The target is Immunity protein 26 from Paenibacillus.

Target sequence: MPKKKIESQMGDIFSIAIDDEKFCYGQIVGMDTIVIYDIVVNEGQSIEDITSSSIMFLVHTTDAYIEDGKWHLLGNAPVSENIEFPQYKTYTLDGYVIINHNSNKLRKENKVEETSLTGKKSYTPNVVEEAVKSKFIRNEETPFTQRFLYTK

Starting binder: HELTPEEKLEIIEKILKATFKDVREMLKEWKSVSPISLEEIKDFIRQAKRIIKRQIEYYDGDQLDMDIVNEMIDKLADEVLNEVN

Computed backbone of the complex, before any changes:
């Protein structure tokens, strides 16, 4: 019998086992968008403690590992209104448009400062796991750990 | 000047080729920091293909023959996969 897929929702909190003993935690904060909290433990954590932690990563990825249970769903919490989401630009047949993290079109590109914006790039969950392991377990800086850093 | 259907497909093809160059670079970068299995590569390419198809359809799908565009995407994704086998 095939395994039941777990449907994910905005605000869902999940755990990632990063080695035999340690876990880290993330939250769905937008379309194909998660944060990874700056907390690593060898015991379970409450949702309150998880969401009170600083954000380490903001990254675009699919919910495939939540759906197949590789990332364990723990519960749900409101998404913080204080998260500063980047904007992106994407090319369309009508020219470059500026989009938010949910891929909603905001406006056509028409300002010089917008020329430095990049496209929204999504990564598979296993790339996210490798970045988490590099940061939390190996204490290594890689292009992925740098790219995913949440910045103000 | 309004674009013909053929001109639109030429523009989309250029966008897709540049997009798949980025896919190759992301994969190369991933390989440089971690061992990666063929199954993980296949999953990465499959998810990239799905995302690219969804994005093109969302922004431009009403102007395009999406059967043709999806075939372009499938072909480009297959080229990436063949390079890593």
């Amino acid at each position: 019998m095939p395994k039941k897929k777990i449907e994910s929702q905005m605000g869902d909190i999940f755990s990632i086992a990063i080695d035999d003993e340690k876990f880290c935690y993330g939250q769905i904060v937008g379309m194909d968008t998660i944060v990874i909290y700056d907390i690593v433990v060898n015991e379970g954590q409450s949702i309150e403690d998880i969401t009170s932690s600083s954000i380490m990563f903001l990254v675009h990825t699919t919910d495939a590992y939540i759906e197949d249970g590789k990332w364990h769903l723990l519960g749900n919490a409101p998404v913080s209104e204080n998260i500063e989401f980047p904007q992106y630009k994407t090319y369309t047949l009508d020219g470059y448009v500026i989009i938010n993290h949910n891929s909603n079109k905001l406006r056509k590109e028409n300002k010089v400062e917008e020329t430095s914006l990049t496209g929204k790039k999504s990564y598979t969950p296993n790339v996210v796991e490798e970045a988490v392991k590099s940061k939390f377990i190996r204490n290594e800086e890689t292009p992925f750990t740098q790219r995913f850093l949440y910045t103000k | 000047h309004e674009l013909t259907p053929e001109e639109k497909l030429e523009i989309i093809e250029k966008i897709l080729k540049a997009t798949f160059k980025d896919v190759r670079e992301m994969l190369k970068e991933w390989k440089s920091v971690s061992p990666i299995s063929l199954e993980e590569i296949k999953d990465f390419i499959r998810q990239a293909k799905r995302i690219i198809k969804r994005q093109i359809e969302y922004y431009d799908g009403d102007q395009l023959d999406m059967d043709i565009v999806n075939e372009m995407i499938d072909k480009l994704a297959d080229e990436v996969l063949n390079e890593v086998n």

All structures and effects on binding described here are computed predictions, not measurements.

## Mutant 1

Swapping binder isoleucine 12 to glutamate, glutamate 29 to lysine and arginine 50 to serine ranks far below the starting design. No reliable complex emerges. Originally, Ile12 lies against target Leu93 and Glu29 pairs with target Arg147, so a charge beside leucine and repulsion from arginine are both plausible causes.

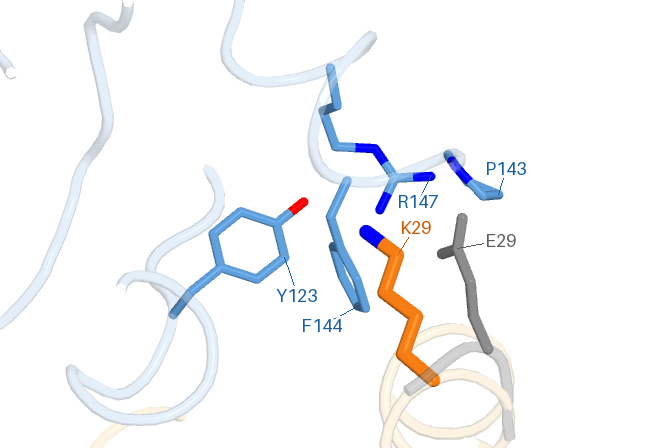
Glutamate 29 to lysine, overlaid on the earlier pose near target Phe144 and Arg147, with the old side chain gray, the new orange and target residues blue. Dashes in these pictures mark polar contacts in a single prediction; only those that persist from model to model count as bonds in the text.

## Mutant 2

With proline 5 to threonine and arginine 54 to lysine, the modelled interface deteriorates. Position 5 makes no lasting contact either way. Binder Arg54's salt bridge to target Asp32 disappears, suggesting that charge alone cannot replace arginine's reach and broad tip.

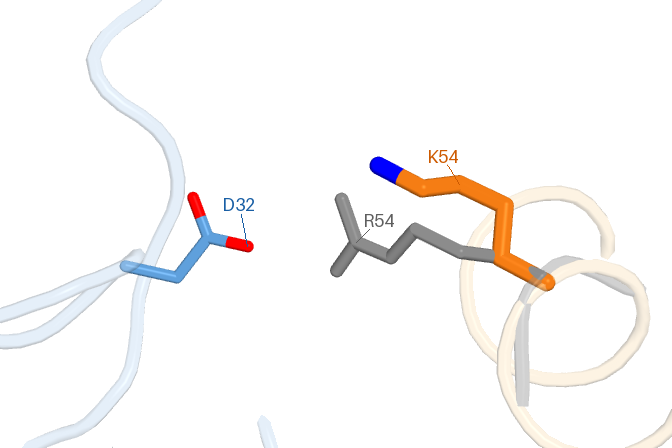
Arginine 54 to lysine, with target Asp32.

## Mutant 3

Methionine 26 to aspartate and glutamate 29 to tyrosine leave the ranking about level. Binder Asp26 trades contact with target Tyr123 for salt bridges to Lys121 and Arg147, while binder Tyr29 gives up Arg147 and rests on Thr142, Pro143 and Phe144. Binder Trp30 loses some hydrophobic contact, so gains and losses may cancel.

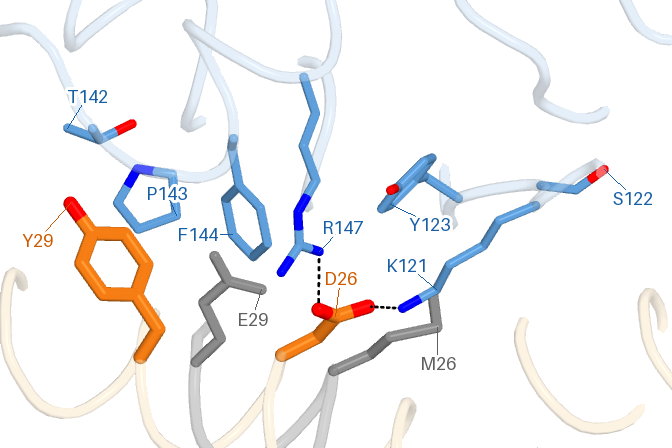
Methionine 26 to aspartate and glutamate 29 to tyrosine, with target Lys121, Tyr123, Phe144 and Arg147.

## Mutant 4

This mutant combines arginine 50 to glutamate, isoleucine 51 to methionine and leucine 64 to tyrosine, and ranks much lower. Its placement is too uncertain to interpret. In the incumbent, still the starting design, Ile51 sits against target Thr62 and Ser122, and Leu64 against target Leu93; either fit could be disturbed.

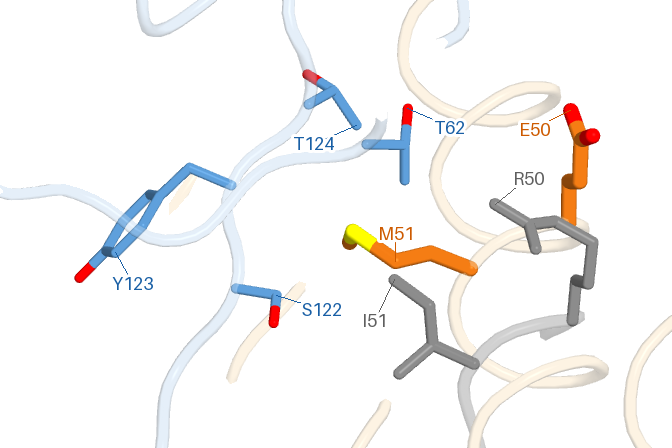
Isoleucine 51 to methionine and arginine 50 to glutamate, with target Thr62 and Ser122.

## Mutant 5

The modelled interface deteriorates sharply with glutamate 29 to aspartate, aspartate 43 to isoleucine and glutamine 47 to lysine. No dependable pose remains. The swaps shorten the acid that reaches target Arg147 and add charge where binder Gln47 meets target Thr124, but their effects cannot be separated.

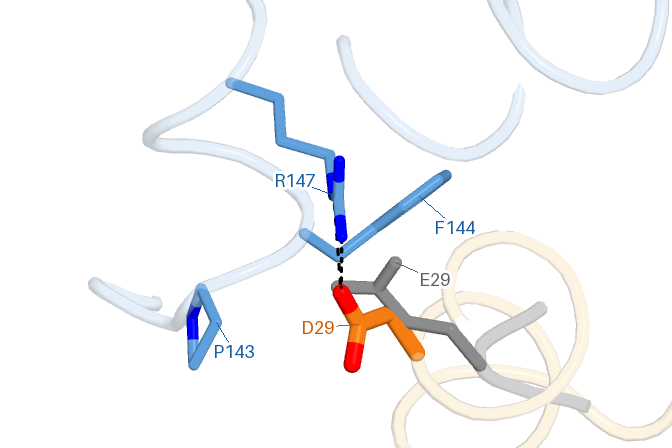
Glutamate 29 to aspartate, with target Pro143, Phe144 and Arg147.

## Mutant 6

Aspartate 22 to isoleucine plus serine 34 to asparagine ranks lower. Binder Asn34 preserves serine's hydrogen bond to target Glu130, and position 22 merely shifts from grazing target Lys121 to grazing Ser116. The contacts offer no clear explanation.

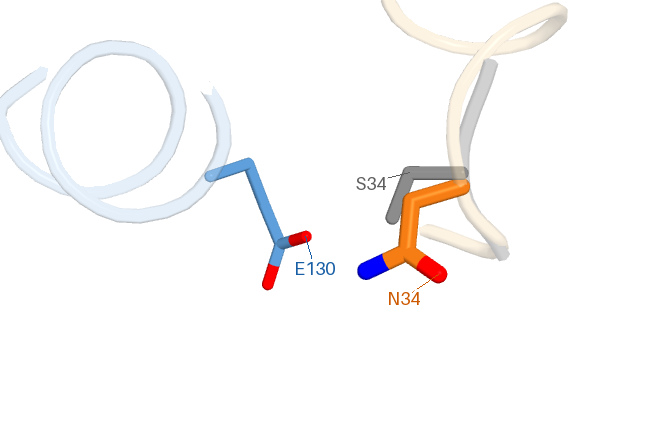
Serine 34 to asparagine, with target Glu130.

## Mutant 7

Changing isoleucine 15 to methionine, aspartate 22 to glutamine and tryptophan 30 to tyrosine makes little difference to the ranking. Binder Tyr30 retains tryptophan's contacts with target Val127 and Phe144 and hydrogen-bonds to the Ser122 backbone. That may offset binder Met15's looser fit against target Tyr91.

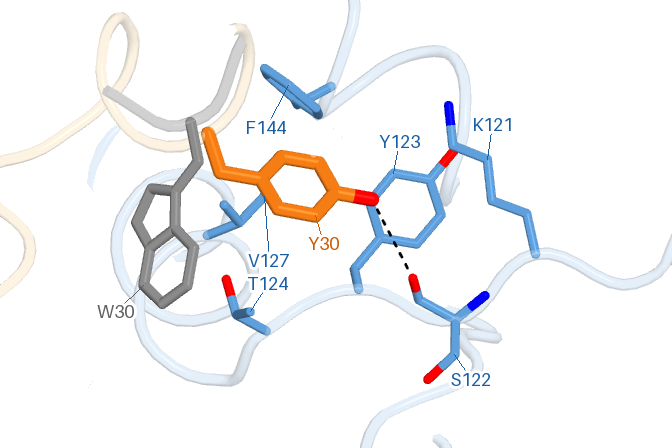
Tryptophan 30 to tyrosine, with the old binder overlaid on the new pose near target Ser122, Val127 and Phe144.

## Mutant 8

A mutant carrying isoleucine 15 to leucine, tryptophan 30 to methionine and aspartate 60 to valine ranks below the incumbent. Binder Leu15 still meets target Tyr91, but Met30 loses target Asn126. Binder Val60 touches target Leu93 without aspartate's backbone hydrogen bond or its Thr92 contact. Reduced coverage at both ends of the interface may be responsible.

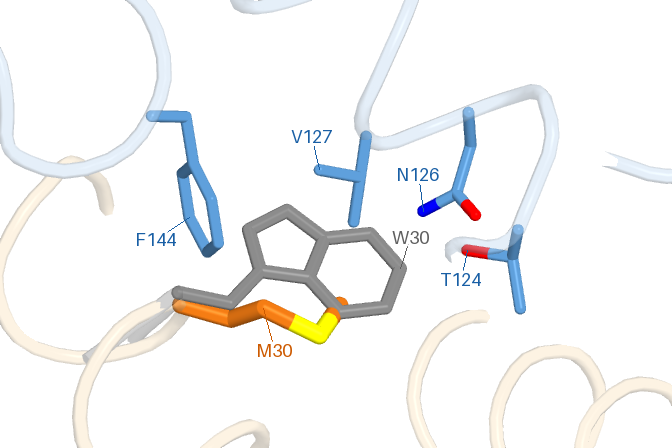
Tryptophan 30 to methionine, with target Asn126, Val127 and Phe144.

## Mutant 9

The ranking holds roughly steady with glutamate 29 to leucine and glutamine 63 to methionine. Binder Leu29 keeps target Phe144 without the Arg147 salt bridge, and Met63 and the first helix leave target Leu93. A new pairing of binder Arg50 with target Glu67 may compensate.

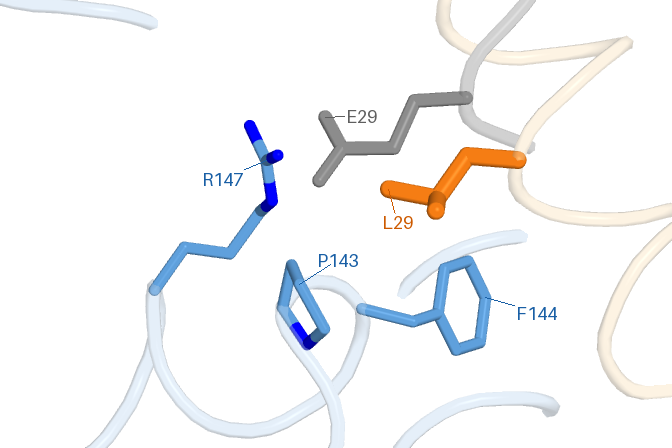
Glutamate 29 to leucine, with target Phe144 and Arg147.

## Mutant 10

After methionine 26 to glutamine and arginine 54 to asparagine, the modelled interface deteriorates. Binder Gln26 stays against target Tyr123 and adds a hydrogen bond to the Ser122 backbone, but Asn54 loses target Asp32. As in mutant 2, removing this arginine is the likelier cost.

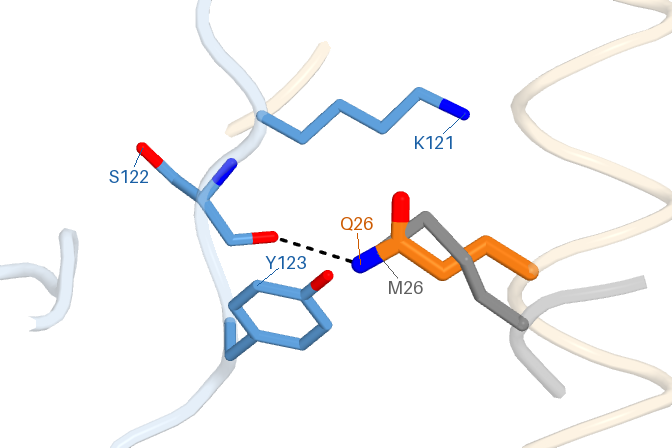
Methionine 26 to glutamine, with target Ser122 and Tyr123.

## Mutant 11

With aspartate 60 to methionine and leucine 64 to valine, the modelled interface improves. Binder Met60 forgoes a backbone hydrogen bond but covers target Thr92 and Leu93, while Val64 only brushes Leu93. A long nonpolar chain may suit this patch better than an acid or the short valine of mutant 8. Elsewhere, binder Asp43, Gln47 and Arg50 gain target Asn126, Tyr65 and Ala64, respectively. Both swaps carry forward in the new incumbent.

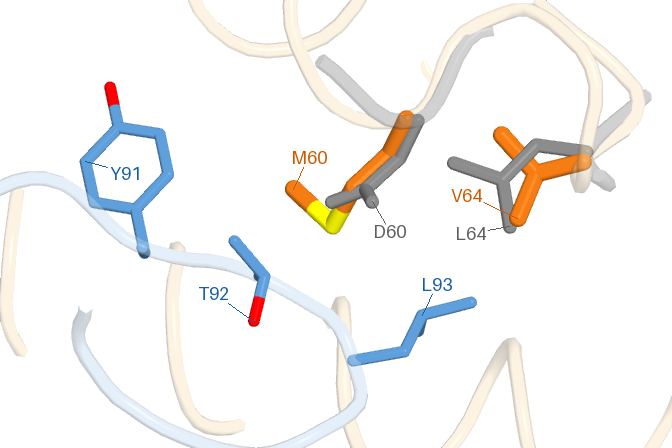
Aspartate 60 to methionine and leucine 64 to valine, with the old binder overlaid on the new pose near target Thr92 and Leu93.

## Mutant 12

Methionine 26 to glutamate, glutamine 47 to asparagine and glutamine 55 to histidine together rank higher than the incumbent. Binder Glu26 keeps methionine's contacts with target Tyr123 and Val127, while its carboxylate pairs with Lys121 and hydrogen-bonds to Thr124. Binder Asn47 gives up target Tyr65 and hydrogen-bonds to Asn126. Binder His55 exchanges a hydrogen bond to target Ser122 for bonds to Thr90 and the Tyr91 backbone. These well-matched polar partners probably share the credit, and all three swaps are kept.

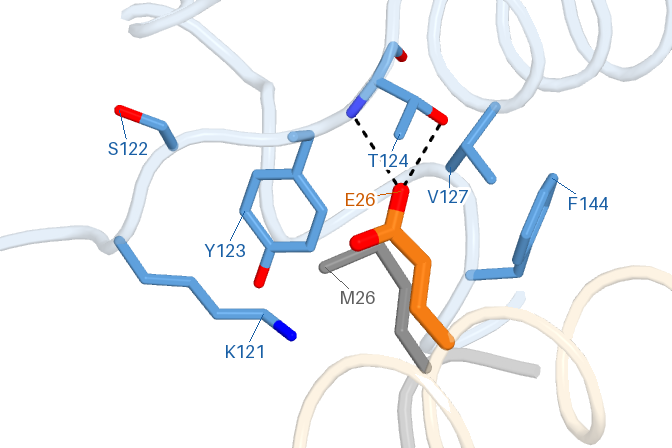
Methionine 26 to glutamate, with target Lys121, Tyr123, Thr124 and Val127.

## Mutant 13

Phenylalanine 44 to tyrosine with valine 64 to arginine ranks lower. Binder Tyr44 adds target Val127 to its Thr124 and Asn126 contacts, while Arg64 leaves target Leu93. Hydrogen bonds from binder Trp30 to target Glu130 and binder Arg54 to target Thr62 vanish, perhaps outweighing the added packing.

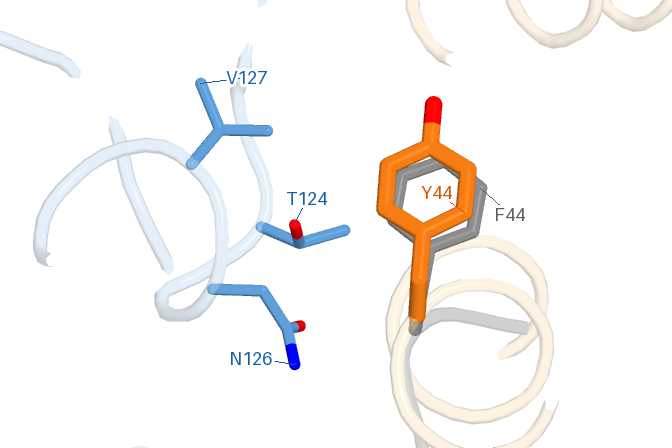
Phenylalanine 44 to tyrosine, with target Thr124, Asn126 and Val127.

## Mutant 14

Swapping aspartate 22 to glutamate, glutamate 26 to glycine and alanine 48 to leucine ranks far lower. The complex cannot be placed with confidence. Glycine removes the binder side chain linking target Lys121 and Thr124 and may destabilize the helix; leucine could also crowd Thr124.

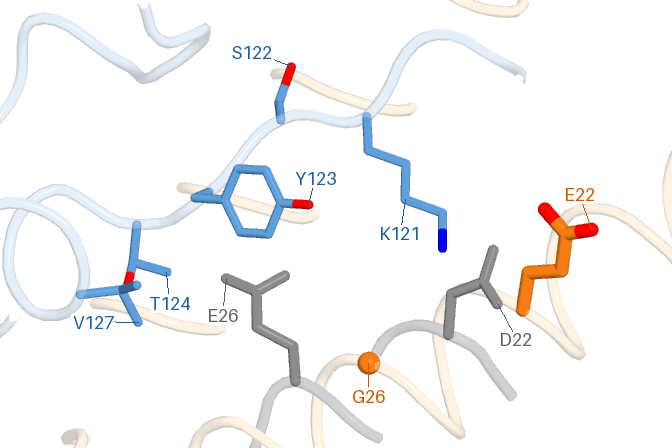
Glutamate 26 to glycine and aspartate 22 to glutamate, with target Lys121, Tyr123 and Thr124.

## Mutant 15

The modelled interface deteriorates under glutamate 29 to alanine and arginine 50 to histidine. Binder Ala29 keeps target Phe144 but loses Arg147. Binder His50 hydrogen-bonds to target Thr62 in place of arginine's salt bridges to Glu67 and Asp68, and binder Glu26 lets go of target Thr124. Since mutants 3 and 9 tolerate losing the acid at 29, these latter losses may matter more.

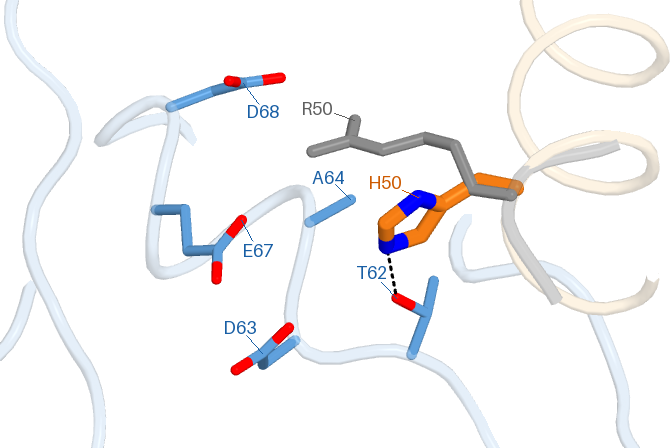
Arginine 50 to histidine, with target Thr62, Glu67 and Asp68.

## Mutant 16

Combining isoleucine 11 to valine, aspartate 22 to lysine and arginine 46 to histidine ranks much lower. Binder Val11 still meets target Leu93, and His46 loses only a glancing contact with target Asp68. Binder Lys22 leaves target Lys121, possibly through repulsion, though the contacts hardly explain so large a drop.

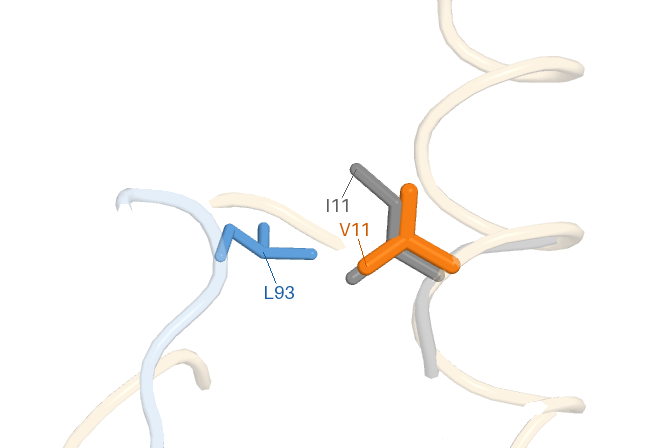
Isoleucine 11 to valine, with target Leu93.

## Mutant 17

With alanine 18 to glutamate, aspartate 43 to leucine and tyrosine 59 to histidine, the modelled interface deteriorates severely. Position 18 stays out of contact. Binder Leu43 cannot make aspartate's hydrogen bonds to target Tyr65 and Asn126. Binder His59 keeps target Lys105 but loses Thr90, Ile99 and the bond to the Ser103 backbone, probably for lack of tyrosine's reach.

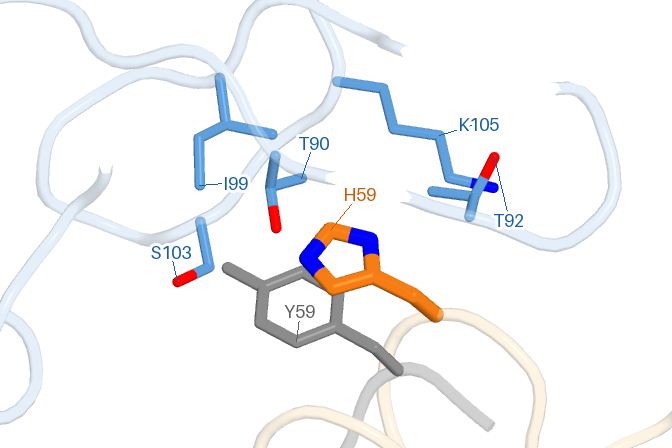
Tyrosine 59 to histidine, with target Thr90, Ile99, Ser103 and Lys105.

## Mutant 18

Leucine 3 to tyrosine and glutamate 26 to tyrosine rank far below the incumbent. Position 3 skims target Leu93 either way. Binder Tyr26 only leans on target Lys121, losing the salt bridge, the Thr124 hydrogen bonds and the Tyr123 and Val127 contacts. This bulky, uncharged replacement is the probable cause.

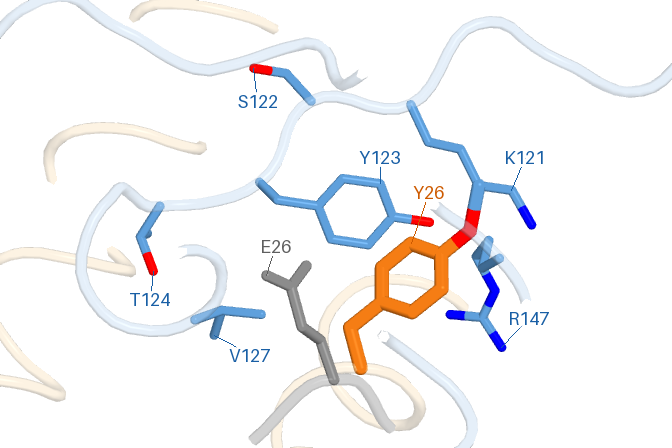
Glutamate 26 to tyrosine, with target Lys121, Tyr123, Thr124 and Val127.

## Mutant 19

A mutant with isoleucine 12 to tyrosine, aspartate 43 to asparagine and alanine 48 to glycine ranks much lower. No trustworthy arrangement is found. Extra bulk beside target Leu93, altered hydrogen bonding to target Tyr65 and Asn126, or a looser binder helix could each contribute.

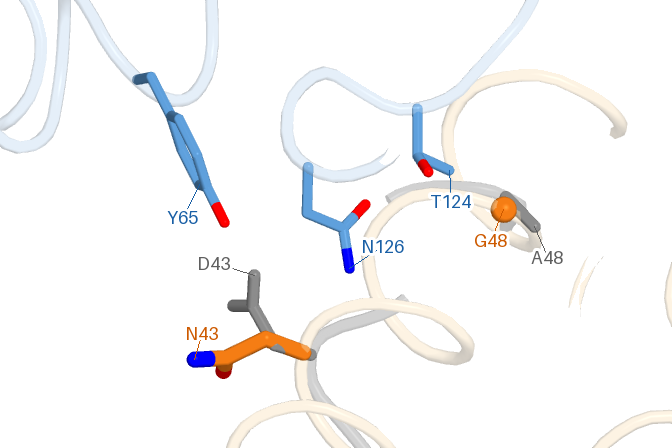
Aspartate 43 to asparagine and alanine 48 to glycine, with target Tyr65, Thr124 and Asn126.

## What the predictions favor

Mutant 12 is the best design, ranking far above the start with a confidently predicted interface. It carries Glu26, Asn47, His55, Met60 and Val64.

Final binder: HELTPEEKLEIIEKILKATFKDVREELKEWKSVSPISLEEIKDFIRNAKRIIKRHIEYYMGDQVDMDIVNEMIDKLADEVLNEVN

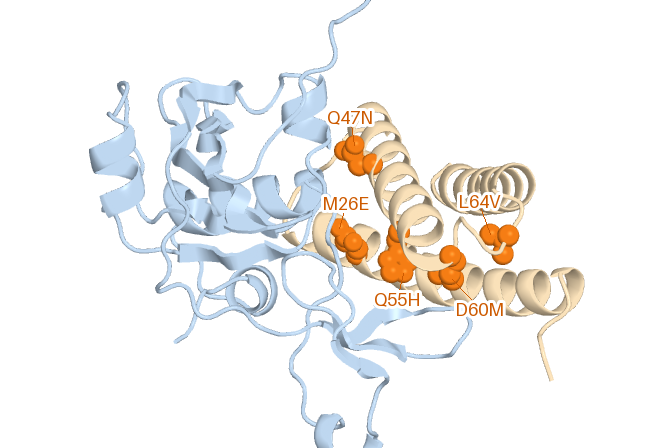
The final complex, target pale blue and binder pale orange, with side chains changed from the start as orange spheres.

The predictions favor nonpolar binder residues around target Tyr91 and Leu93: isoleucines at 11, 12 and 15, and methionine at 60. Aromatic side chains suit binder position 30, against target Val127, and 59, where tyrosine spans target Thr90, Ile99 and Ser103.

Favored polar contacts join binder Glu26 to target Lys121 and Thr124, binder Asp43 and Asn47 to target Asn126, and binder His55 to target Thr90. Arginines at 50 and 54 complement the target's acidic Asp63, Glu67 and Asp68. Position 29 appears more flexible, accepting leucine or tyrosine against target Phe144 in the starting background.

The predictions discourage replacing those arginines, shortening Tyr59, putting glycine or tyrosine at 26, and placing lysine near target Lys121 or Arg147. Because every mutant combines swaps, these individual preferences remain inferences.